The target is a SUKH-4 family immunity protein from Streptomyces.

Target sequence: MSSESIGTRDVIEAFGLEGVVLFPYAERESSPLSVRASSFLSRVGVPNDYFFISRGGPEEDGGAIEEEEEESVYVGSWAADEDFSFDVPEECRSWLIVGHFPCAAAALNPADDQIYAFSYDGDGKPILIHRDLESLVRSLITLKYFCEEREENEDLAPEELRTRVDSFDRLPFSDAASEWNRMYEEIVDGIF

Starting minibinder: SHRKLFYYFLDFLMAKAKAKGSKELIKLVEDGRKEAEEAMDSGENMYDKVRAILLRLMKALRK

A model of the two together, with the target as the first chain:
Amino acid sequence: MSSESIGTRDVIEAFGLEGVVLFPYAERESSPLSVRASSFLSRVGVPNDYFFISRGGPEEDGGAIEEEEEESVYVGSWAADEDFSFDVPEECRSWLIVGHFPCAAAALNPADDQIYAFSYDGDGKPILIHRDLESLVRSLITLKYFCEEREENEDLAPEELRTRVDSFDRLPFSDAASEWNRMYEEIVDGIF
Amino acid sequence: SHRKLFYYFLDFLMAKAKAKGSKELIKLVEDGRKEAEEAMDSGENMYDKVRAILLRLMKALRK
């Protein structure tokens, strides 16, 4: 059952009302994002669950909460953290982090609207993992439902996850270094 | 920075364990957090170790 586009309702159905993270400032005039990407982030949102955490939560009006430590929302600032042993390519520094897998940052490149992963234990090279934000969110919804189905049917083959995601985006599983291939192997091994 | 992100994952797991009302799951997450802190402090294979801890907790909480 494919929809032409994912809406906030789809994210809420999968993750609950509290599992939807909006980026309300993504549509601000100074934003380098495309209209499509900024609208998606501000109006649809991304999931927030134990396998993908997003920190683009809303800032409260009128009583602005002090940003005690603002996590770097851009790859360059994030990678400057002394805890990492790598630097990222210069062109990646302005990419927007939309969330984190357990050991990888997911970032939006505003030049092509695609999603790249930066592994915490990698070498700083971006790995292309999604065609756009919609593919990222649809894939996370797919993973959520797949995991729920496997709880009820242990015979559901891990390959079904790949088949479902590949039906709308071939990028998540195309690079051996992709976070999606890492998670797939963990599912096969019974760890995930 | 990324240690802070590991704590966000652990806090999310604790919230789920508490929502289920299971003392066993709460203790499991507490023990996992301590194990993850030891892995982060040691630095050796830290990312693999913490990821494995998180995945184990996630799997336990899916039930």

Every structure and outcome here is a computed prediction, not a laboratory measurement.

Does the binder substitution F6R improve binding to the target?

Prediction: No; binding is neither better nor worse. Phe6, in the first helix, rests against the target's Cys103 and Tyr120, whereas arginine only grazes target Glu82. The contacts do not explain why this loss is tolerated. Phe6 stays.

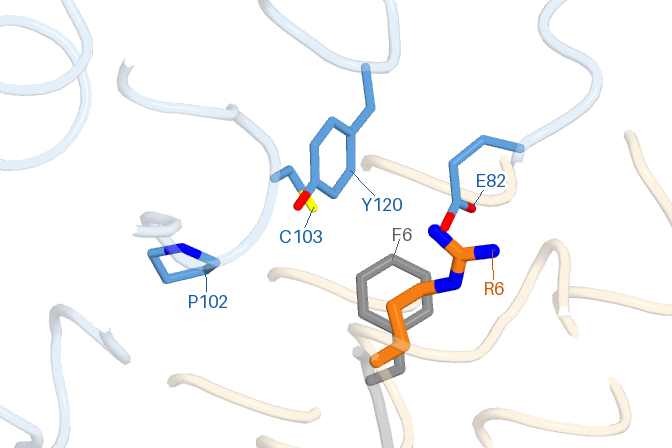
F6R, with the old side chain gray, the new one orange, and target Glu82, Pro102, Cys103 and Tyr120 blue. Only one of the repeated predictions is pictured each time, with dashes for its possible hydrogen bonds; only those that persist from model to model count as bonds in the text.

What does K59M do to affinity?

Prediction: It reduces it. Lys59, in the binder's third helix, hydrogen-bonds to the backbone of target Gly190. Methionine touches target Phe192 but cannot donate that bond, and binder Arg62 loses its own bond to the Phe192 backbone. These polar losses probably outweigh the packing, so Lys59 remains.

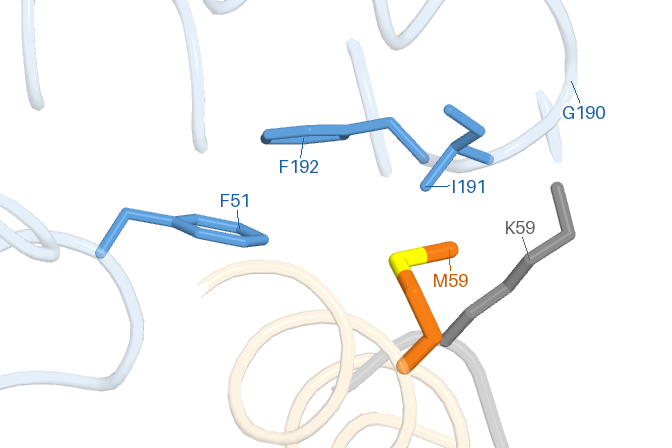
K59M beside target Gly190, Ile191 and Phe192.

How would you describe the impact of H2M on binding?

Prediction: Negligible, most likely. His2, in the binder's opening loop, lies against target Phe84. Methionine also reaches target Glu82 and Tyr120, to no evident benefit, and is not kept.

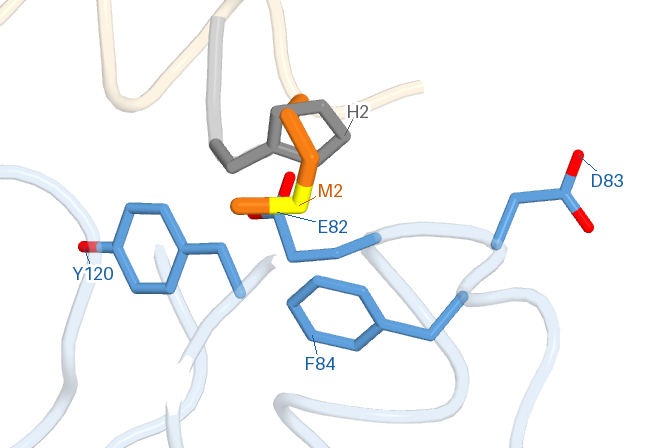
H2M with target Glu82, Phe84 and Tyr120.

True or false: the L55P design binds less tightly than the best design so far.

Prediction: True, far less tightly. Leu55 nestles against the target's Glu186, Ile191 and Phe192; with proline, the binder cannot be placed reliably. Proline may both remove that packing and distort the third helix.

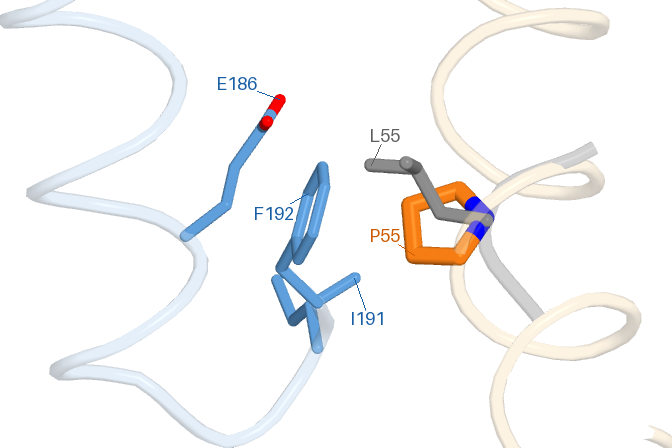
L55P laid onto the earlier design's pose, with target Glu186, Ile191 and Phe192.

Is L55E, at the same position, an improvement?

Prediction: No, a large regression, again without a dependable binding arrangement. Glutamate suits a helix but would bring negative charge beside target Glu186 and two hydrophobic residues. Together, the two substitutions suggest that leucine's nonpolar packing itself matters. Leu55 stays.

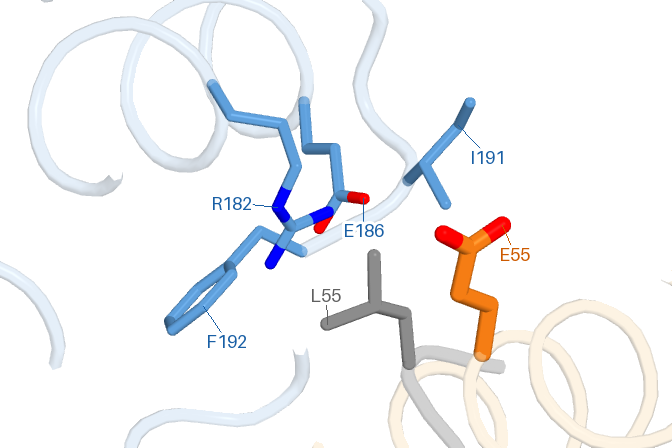
L55E among target Arg182, Glu186, Ile191 and Phe192.

What happens to affinity with Y47R?

Prediction: It falls. Tyr47, in the third helix, contacts target Tyr120 and Asp121, while arginine retains only Tyr120. Binder Phe6, Leu55 and Arg62 also lose some packing, so the ring may help seat both helices. It is retained.

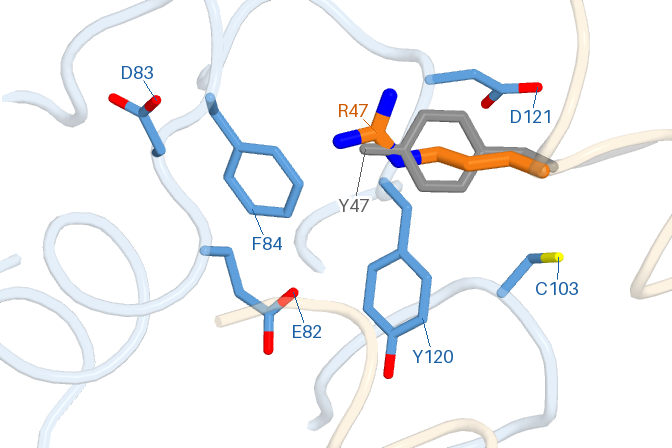
Y47R near target Cys103, Tyr120 and Asp121.

How would you judge the effect of L5E on binding?

Prediction: Positive, most likely. Leu5, in the first helix, touches target His100 and Tyr120. Glutamate keeps His100 but approaches the negatively charged target Glu82, so its own contacts do not explain the gain. New contacts elsewhere may contribute: binder Lys4 hydrogen-bonds to the backbone of target Glu70, and binder Arg51 leans on target Pro102. This becomes the best design so far, and Glu5 is carried forward.

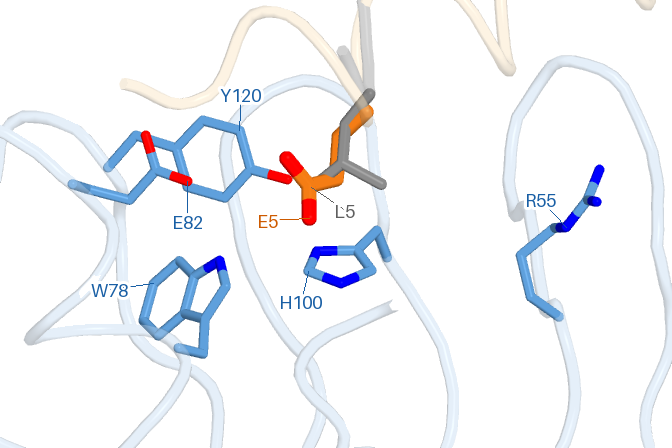
L5E with target Trp78, Glu82, His100 and Tyr120.

True or false: adding Y8M weakens binding.

Prediction: False; binding is roughly equal. Tyr8, in the first helix, lies against target Ile53 and Arg55. Methionine keeps both and adds target His100, suggesting that a flexible nonpolar chain can stand in for the ring. With nothing gained overall, Tyr8 remains.

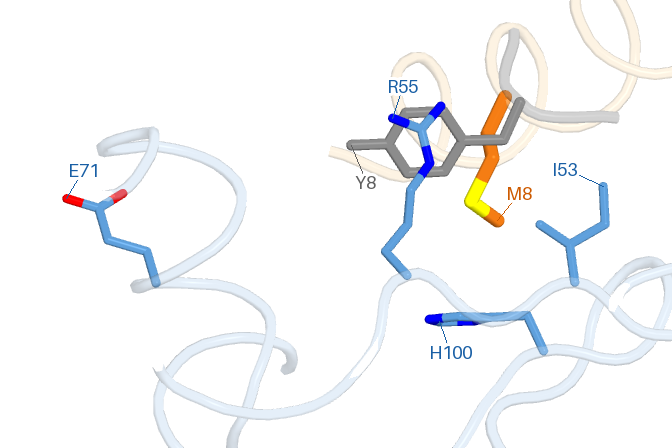
Y8M beside target Ile53, Arg55 and His100.

Does R51V represent an improvement in binding?

Prediction: No, a severe regression. From the third helix, Arg51 forms salt bridges with target Glu179 and Glu186 and hydrogen-bonds to the backbone of target Pro102. Short, uncharged valine can do neither, which probably explains why no convincing complex emerges. Arg51 is kept.

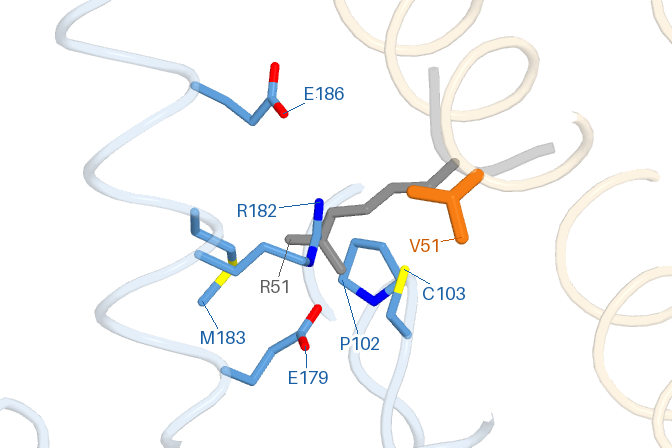
R51V among target Pro102, Glu179, Arg182 and Glu186.

What does D48Y do to affinity?

Prediction: It leaves it about the same. Asp48, in the third helix, pairs with target Arg182 but sits near the like charge of target Asp121. Tyrosine makes no lasting contact, so losing an attraction and a repulsion may cancel out. Asp48 stays.

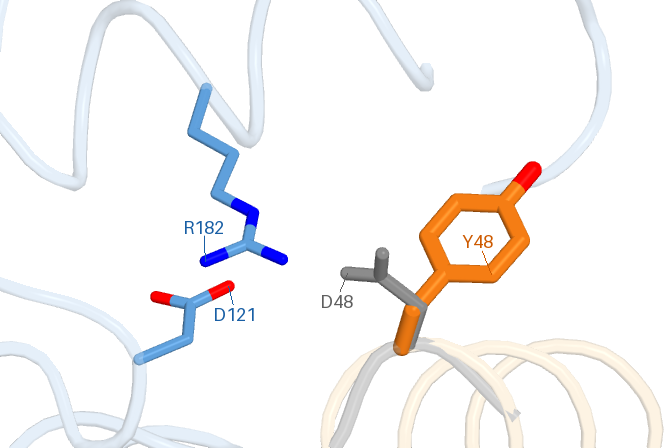
D48Y with target Asp121 and Arg182.

How would you describe the impact of H2L?

Prediction: Negligible, most likely. In the best design so far, His2 touches target Trp78, Glu82, Phe84 and Tyr120 and hydrogen-bonds to Glu82. Leucine meets target Asp83, Phe84 and Tyr120 without that bond, while binder Glu5 gains a salt bridge to target Arg55. This loop position again seems tolerant, and histidine remains.

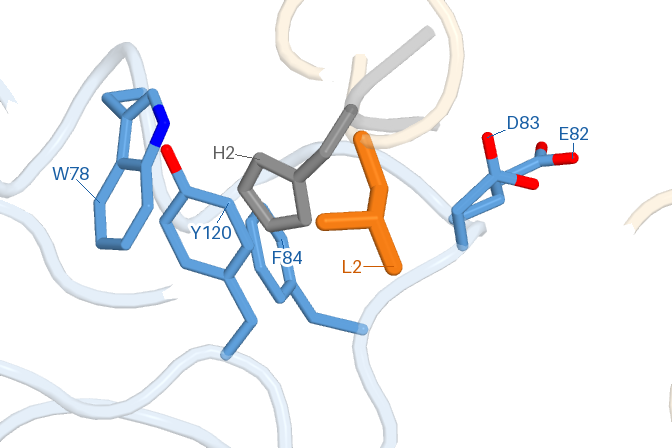
H2L near target Trp78, Glu82, Asp83, Phe84 and Tyr120.

True or false: the L13Y design binds less tightly than the best design so far.

Prediction: False; it binds more tightly. Leu13, in the first helix, rests on target Tyr50. Tyrosine preserves that contact and adds a hydrogen bond to the Tyr50 backbone, a plausible source of the gain. Elsewhere, binder Arg3, Phe9 and Leu54 pick up target Phe84, Phe52 and Pro102 respectively, although binder His2 loses some packing and Arg51 its backbone bond. Tyr13 is carried forward.

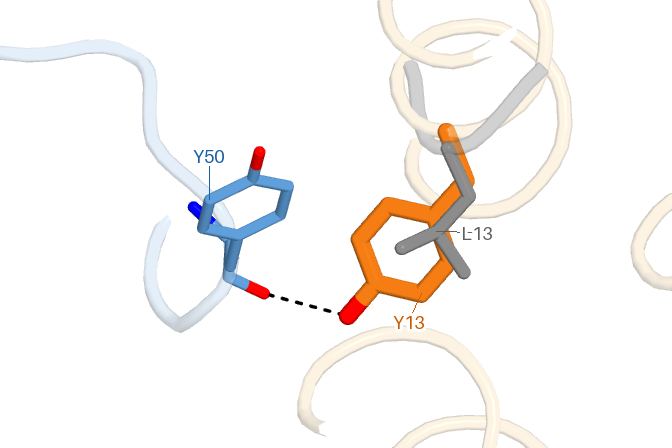
L13Y beside target Tyr50.

Does K63H improve on that design?

Prediction: No; binding is about the same. The binder's terminal Lys63 only brushes target Glu151. Histidine settles against it and forms a hydrogen bond, but a contact at a chain end may be too mobile to count. Lys63 stays.

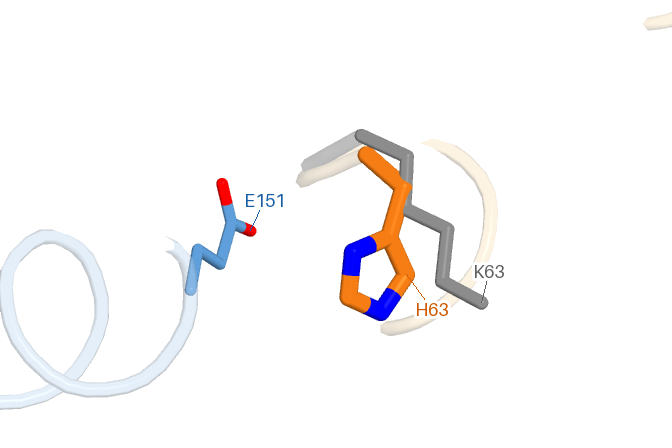
K63H with target Glu151.

What becomes of affinity with R3K?

Prediction: It hardly changes. Arg3, in the opening loop, leans on target Phe84, whereas lysine hydrogen-bonds to the backbone of target Glu82. With the positive charge preserved, this looks like an even trade, and Arg3 remains.

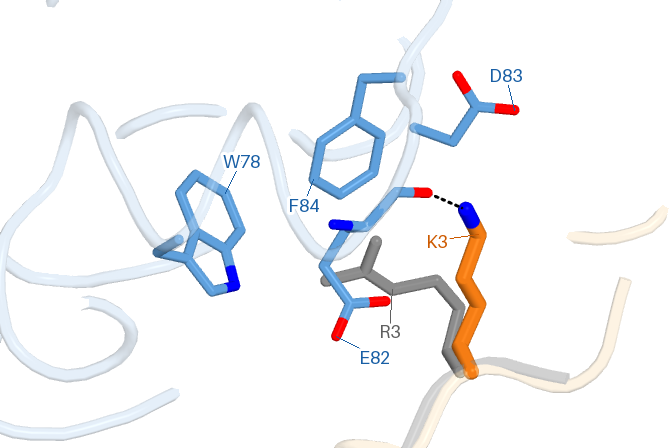
R3K near target Glu82, Asp83 and Phe84.

How would you rate the impact of M46Q on binding?

Prediction: Negligible, most likely. Neither methionine nor glutamine keeps in contact with the target from this third-helix position, which probably explains the indifference. Met46 is retained.

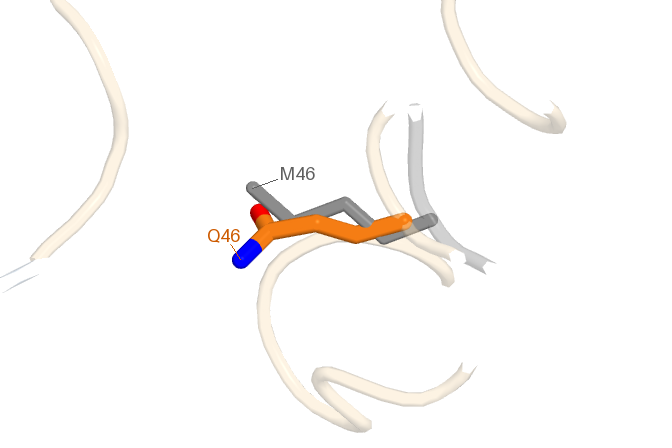
M46Q, with no target residue close enough to be drawn.

The best design overall combines L5E and L13Y. It is predicted to bind far better than the start, with a confidently modelled interface.

Final sequence: SHRKEFYYFLDFYMAKAKAKGSKELIKLVEDGRKEAEEAMDSGENMYDKVRAILLRLMKALRK

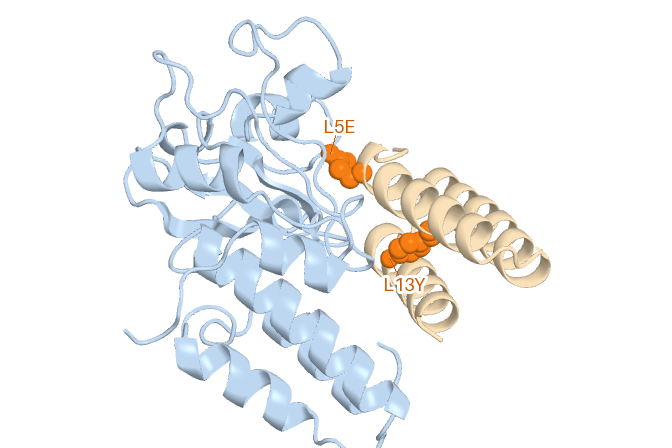
The final complex, with the target pale blue, the binder pale orange, and the substituted Glu5 and Tyr13 as orange spheres.

What, then, does this target want from a binder? In the third helix, the predictions favor arginine at 51 to reach target Glu179 and Glu186, and leucine at 55 against target Phe192. They also prefer an aromatic ring at 47 beside target Tyr120, and lysine at 59 to bond to the backbone of target Gly190.

In the first helix, they favor tyrosine at 13, which offers target Tyr50 both packing and a hydrogen bond, and glutamate at 5, which in the final model hydrogen-bonds to target Trp78. Binder Phe9 and Phe12 cover the patch around target Tyr50 and Ile53, though neither is tested by substitution. Binder positions 2, 3, 6, 8, 46, 48 and 63 tolerate the alternatives tried.

Above all, the predictions argue against proline or glutamate at 55 and valine at 51, and less strongly against arginine at 47 or methionine at 59.